Changing a minibinder against a phosphoesterase HXTX domain

The target is a phosphoesterase HXTX domain-containing protein from Candidatus Magasanikbacteria.

Target sequence: MQKIFHITAQVDLNLYPRWIDIFRETYDKPYPMHISLKTNTYCQEEATTHIKKELKELCKNYTTMHLQFHGIFTKKTDNGWSIMIRAEENTQLLKLQKEISKTFSTYGDHIAKQYAEFELSFIPHITIGRRLSDENFREAQNMIHDDSLATATIQKIVLTIVDNAVFEEWTDPQNKTVFVL

Starting binder sequence: MLSKEEIEKMSVKELKELVEELIKKGKIKLLKKEGNFYSLKTKSGPILEVNFNGEKINEVWIALGSSKNALAAPFSSPLDAVKEFLKRALEE

All structures and binding outcomes here are computed predictions, not laboratory measurements.

1. How does changing the binder's A to P at position 63 affect affinity for the target? It is predicted to raise it. Both residues rest against target F73, and a few contacts elsewhere disappear, so new contacts do not explain the gain. Position 63 lies in a loop between binder I62 and L64, which start out hydrogen-bonded to the target's backbone, and proline may help hold this stretch in shape. The variant becomes the working design.

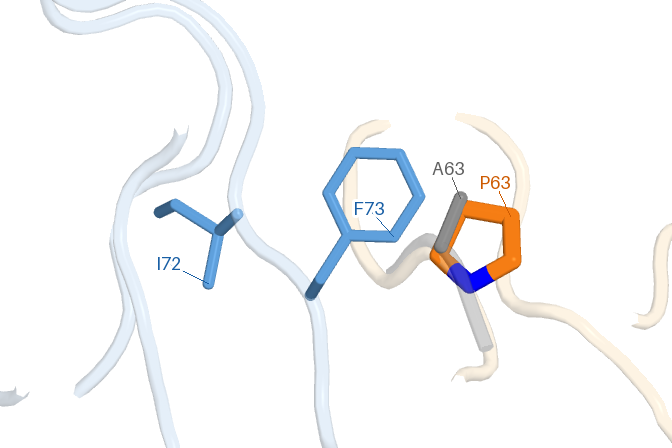
A to P at position 63 beside target I72 and F73, with the old side chain gray, the new one orange and target residues blue. Here and below, any dashes link polar atoms that lie close in one sampled model; the text follows the consensus of the predictions, so the two can differ.

2. Does the variant with E to D at position 34 enhance binding? No, predicted binding is about the same. In the binder's first strand, E34 lies against target S121, whereas D34 reaches that residue through a hydrogen bond involving the backbone. The charge is preserved, and one modest contact seems to substitute for another. The working design keeps E34.

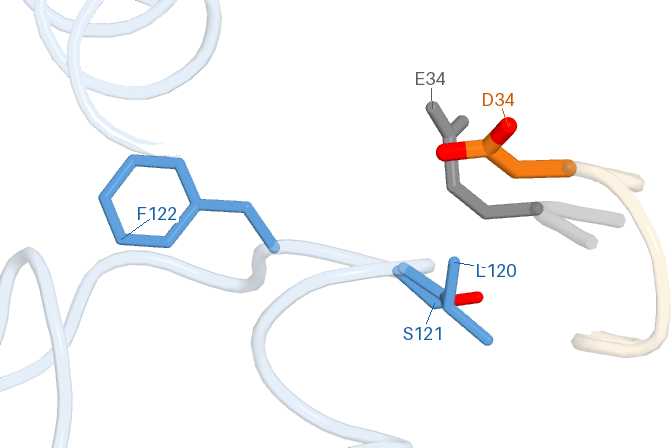
E to D at position 34, with target L120, S121 and F122.

3. Does E to D at position 49 make the binder hold the target better? No, it is predicted to bind worse. From the third strand, binder E49 packs against target F73 and forms a salt bridge with target R86. Aspartate has the same charge but is one carbon shorter, and it only grazes both. Reach appears to matter here, and E49 stays.

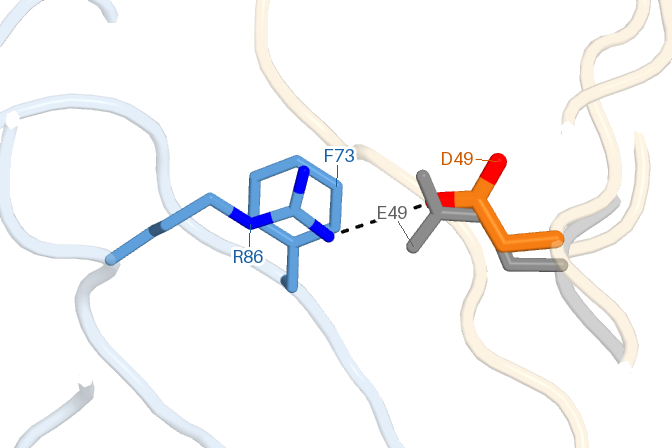
E to D at position 49, with target F73 and R86.

4. How does L to E at position 64 affect affinity? It probably lowers it. Binder L64, in a loop, shares a backbone hydrogen bond with target I72 and nestles against target I72 and T74. The glutamate variant has no reliable modelled placement, so its contacts cannot be read. A charge is likely to be unwelcome beside the hydrophobic I72, and the change is dropped.

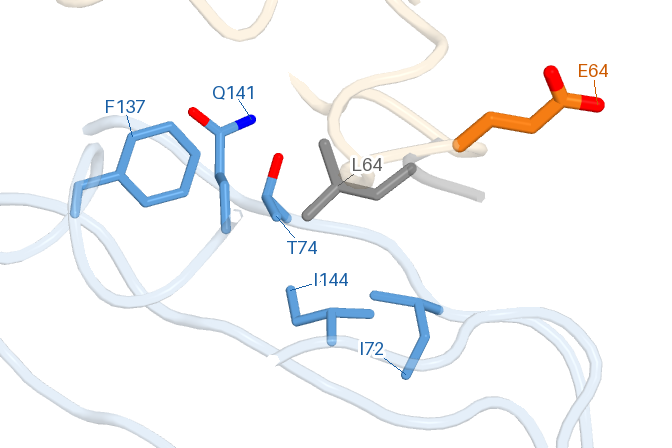
L to E at position 64, with target I72, T74, F137, Q141 and I144.

5. Does the variant with S to A at position 76 enhance binding? No, computed binding is essentially unaltered. This binder loop residue only brushes target K76, whether it is serine or alanine. The serine hydroxyl seems to contribute little, and a few contacts gained elsewhere bring no clear benefit. The working design stays as it is.

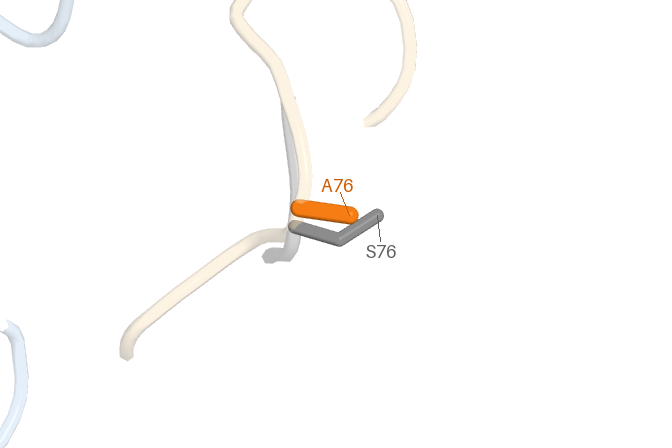
S to A at position 76, with no target residue near enough to draw.

6. Do V to Q at position 60 and P to W at position 63 together improve binding? No, predicted binding falls sharply. Binder V60, in the fourth strand, pairs its backbone with target K76, while binder P63 meets target F73. With both replaced, the complex cannot be modelled with confidence. Tryptophan may crowd the interface, and glutamine may support the strand less well than valine, but their effects cannot be separated here. Neither is kept.

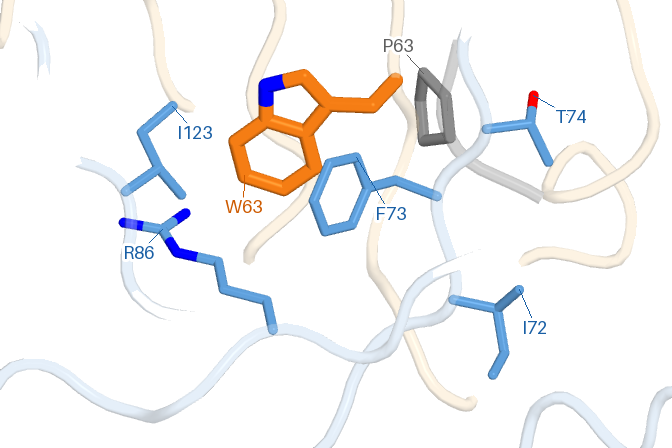
P to W at position 63, with target I72, F73, T74, R86 and I123.

7. How do K to L at position 56 and I to L at position 62 affect affinity? They are predicted to lower it greatly. Binder K56 reaches from a loop to form a salt bridge with target D78, and binder I62, in the fourth strand, pairs its backbone with target T74. The variant gives no trustworthy pose. Leucine cannot make that salt bridge, which offers one possible explanation, though this round isolates neither change. The pair is set aside.

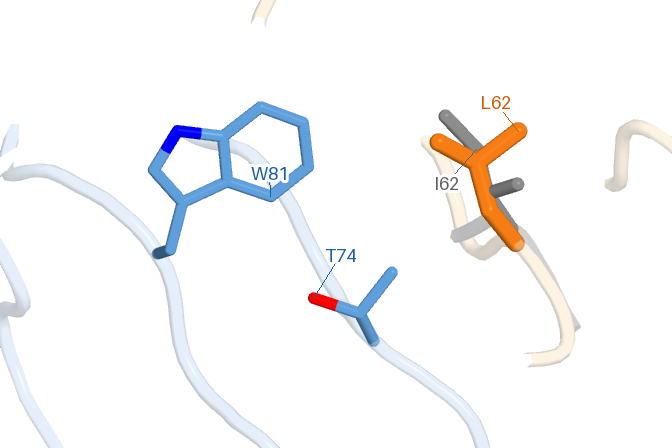
I to L at position 62, with target T74 and W81.

8. Does the variant with P to F at position 63 enhance binding? No, it is expected to bind far more weakly. Binder P63 fits against target F73, but with phenylalanine the binder's placement becomes uncertain. An aromatic partner for F73 sounds attractive, yet there may be too little room for the ring, and proline's restraint on the backbone is lost. This suggests that the tryptophan in round 6 could have been damaging by itself. P63 stays.

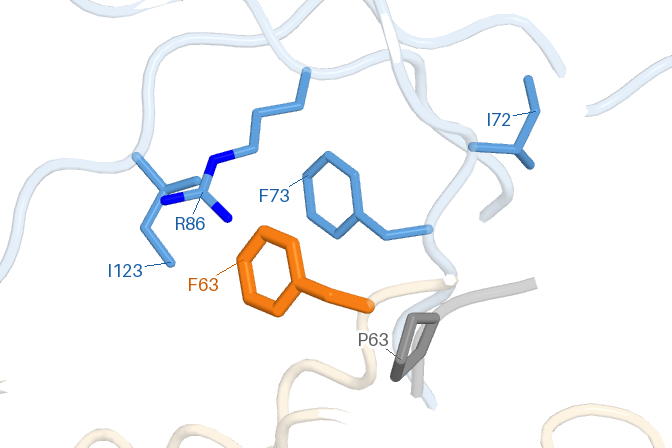
P to F at position 63, with target I72, F73, R86 and I123.

9. Do E to H at position 34 and I to L at position 62 make the binder hold the target better? Yes, predicted binding rises substantially. Binder H34 both packs against target S121, as glutamate did, and makes a hydrogen bond to it involving the backbone. Binder L62 keeps the backbone pairing with target T74, adds a second hydrogen bond to it and touches target W81, contacts that isoleucine also made in the starting design. Both sites may fit more snugly, but neither can take the credit alone. Since L62 is acceptable here, suspicion for round 7 shifts toward the loss of binder K56. Both changes enter the working design.

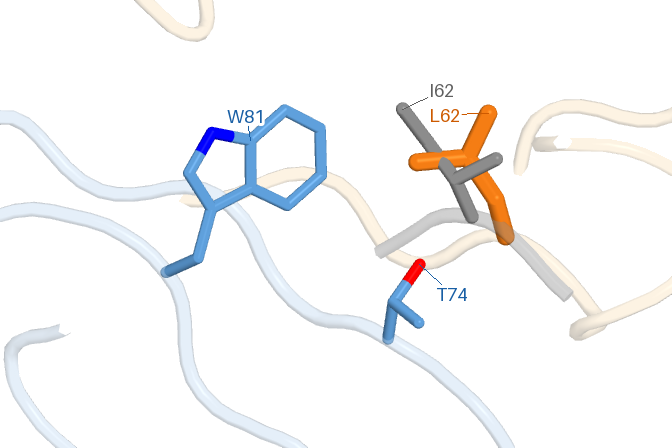
I to L at position 62, with target T74 and W81.

10. How does S to Q at position 77 affect affinity? It is predicted to lower it a great deal. Before and after, this binder loop residue makes only glancing contact with target K76 and D78, so the contacts do not explain the loss. Serine may help shape the turn into the binder's third helix, but that is conjecture. S77 is retained.

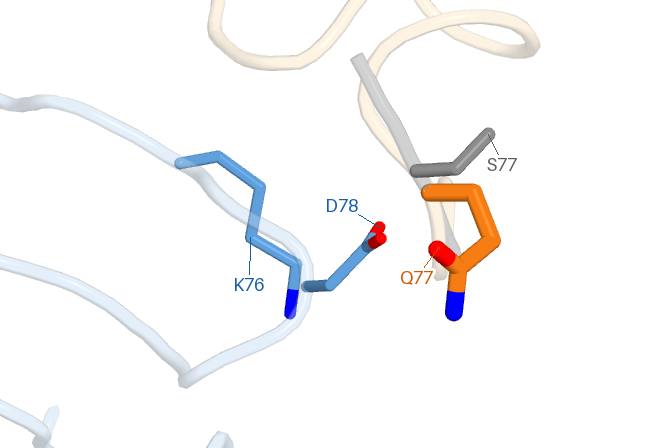
S to Q at position 77, with target K76 and D78.

11. Does the variant with K to D at position 4 and E to Y at position 49 enhance binding? No, predicted binding is reduced. Position 4, in the binder's first helix, has no lasting target contact with either residue. Binder Y49 still packs against target F73 but loses glutamate's salt bridge to target R86. That echoes round 3 and is the likelier cause, although an effect from position 4 cannot be excluded. Neither change is carried forward.

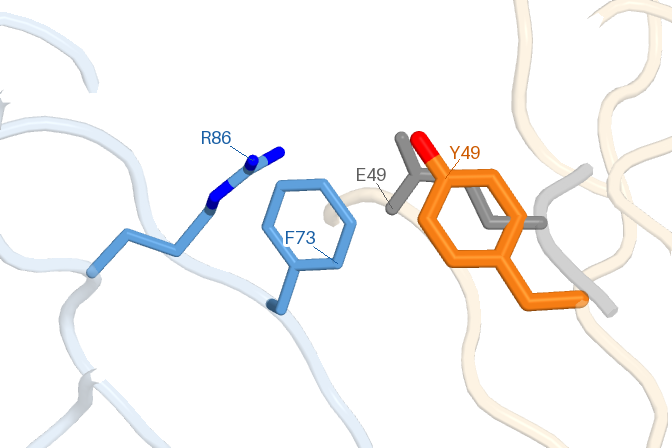
E to Y at position 49, with target F73 and R86.

12. Does A to K at position 89 make the binder hold the target better? No, computed binding goes down. Neither residue, in the binder's third helix, stays in touch with the target. Elsewhere, binder H34 gains a hydrogen bond to the backbone of target F122, and binder F75 trades packing on target K76 for a hydrogen bond. These shifts give no clear reason for the decline. A89 remains.

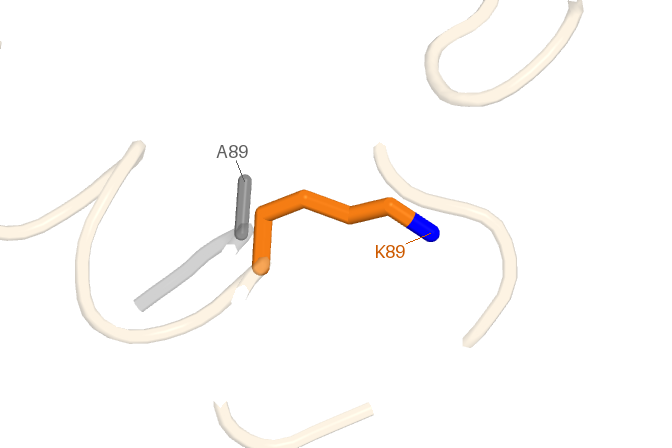
A to K at position 89, with no target residue near enough to draw.

13. How does K to P at position 68 affect affinity? It probably raises it. Binder K68 scarcely reaches target Q141, and P68 makes no persistent contact, so any benefit is presumably indirect. Proline may stiffen the loop that follows binder L64 and reduce the cost of settling it against the target. The working design takes P68.

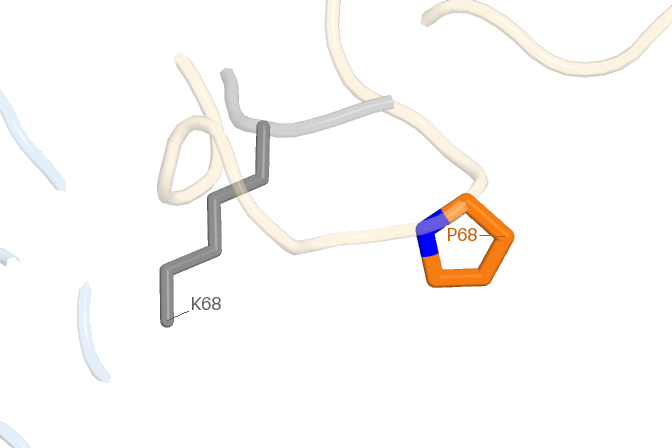
K to P at position 68, with the old binder laid onto the new pose and no target residue near enough to draw.

14. Does the variant with L to I at position 64 enhance binding? No, predicted binding hardly moves. Binder L64 now sits against target I72, Q141 and I144, and isoleucine keeps both hydrophobic partners while losing Q141. Taken with round 4, this suggests that nonpolar character matters more here than exact branching. The working design keeps L64.

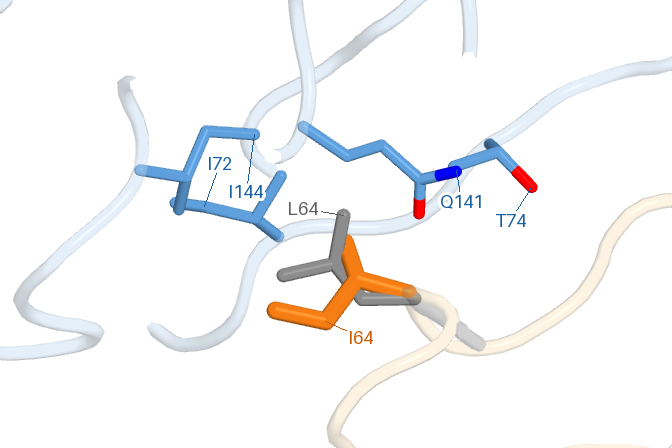
L to I at position 64, with target I72, T74, Q141 and I144.

15. Does P to V at position 63 make the binder hold the target better? No, it is predicted to bind much worse. Binder P63 by now only skims target F73 and T74, while valine packs against F73. However, the binder shifts, and three contacts go: binder H34's hydrogen bond to target S121, binder E49's packing on target F73 and binder N53's packing on target E117. Even a modest branched side chain seems to gain its local contact at the expense of the wider fit. P63 stays.

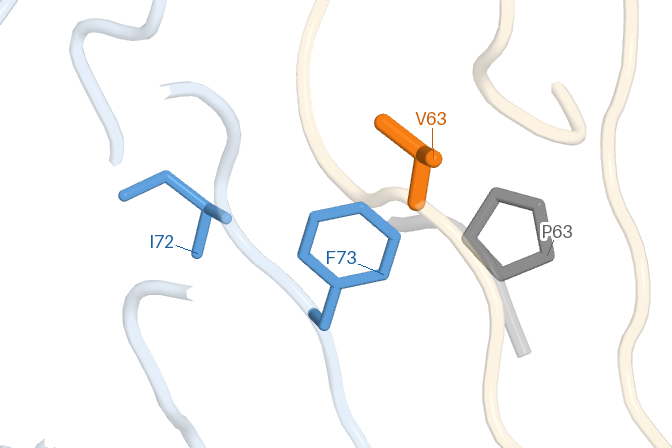
P to V at position 63, with target I72 and F73.

16. How do E to A at position 59 and P to A at position 78 affect affinity? They are predicted to lower it steeply. Binder E59, in a loop, packs against target K75 and forms a salt bridge with it, while binder P78, in the third helix, rests on target K76 and T77. The variant adopts a different pose, with A59 making no regular contact and A78 just grazing target S133 and N136. Either original residue, or both, may help fix the binder's position. The pair is discarded.

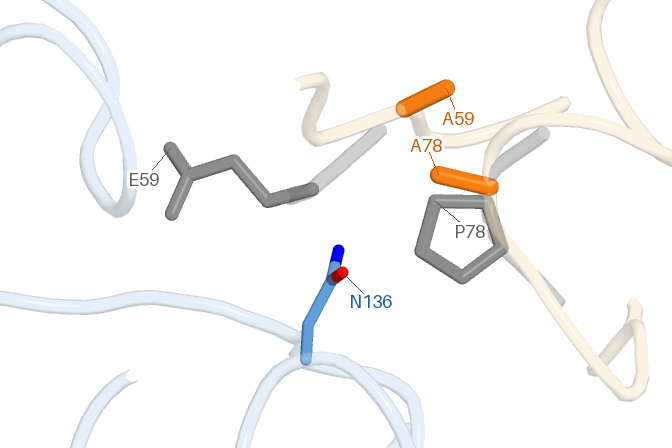
E to A at position 59 and P to A at position 78, with target N136 and the old binder laid onto the new pose.

The best design overall is the one from round 13, with E to H at position 34, I to L at position 62, A to P at position 63 and K to P at position 68. It is predicted to bind far better than the starting design, and its interface is modelled with confidence.

Final binder sequence: MLSKEEIEKMSVKELKELVEELIKKGKIKLLKKHGNFYSLKTKSGPILEVNFNGEKINEVWLPLGSSPNALAAPFSSPLDAVKEFLKRALEE

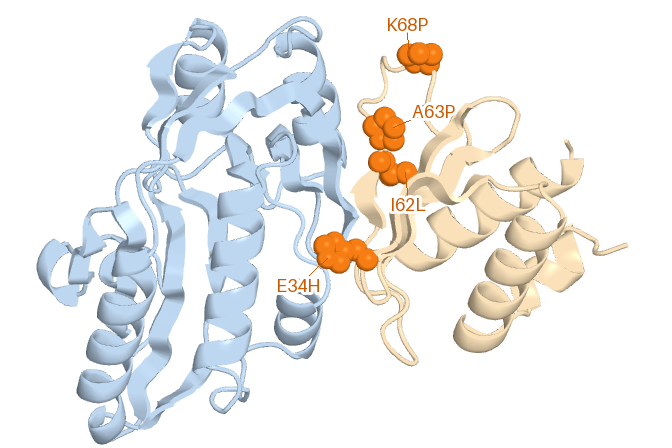
The whole final complex, with the target pale blue, the binder pale orange and side chains that differ from the start as orange spheres.

The predictions favor a binder that lays a strand alongside target residues 72 to 76, with backbone hydrogen bonds from binder V60 to target K76 and from binder L62 to target T74. Hydrophobic side chains surround this pairing. Binder W61, which is never varied, contacts target F73, K75, M84, I123 and H125, and binder L62 and F75 meet target W81. Position 64 suits leucine or isoleucine against target I72 and I144. Position 63 does best with proline, and less well with alanine.

Around this core, the predictions favor complementary charges with enough reach. The clearest case is binder E49 with target R86. Binder K56 with target D78 and binder E59 with target K75 also look worth preserving, as does binder P78 against target K76 and T77, though each is changed only as part of a pair. Histidine at position 34, beside target S121 and F122, is favored in combination with L62, and proline is favored in the loop at position 68.

The models argue against aromatic residues or valine at binder position 63, glutamate at 64, and a shorter or uncharged side chain at 49. They also disfavor glutamine at 77 and lysine at 89, so a position with little or no target contact is not necessarily free to change.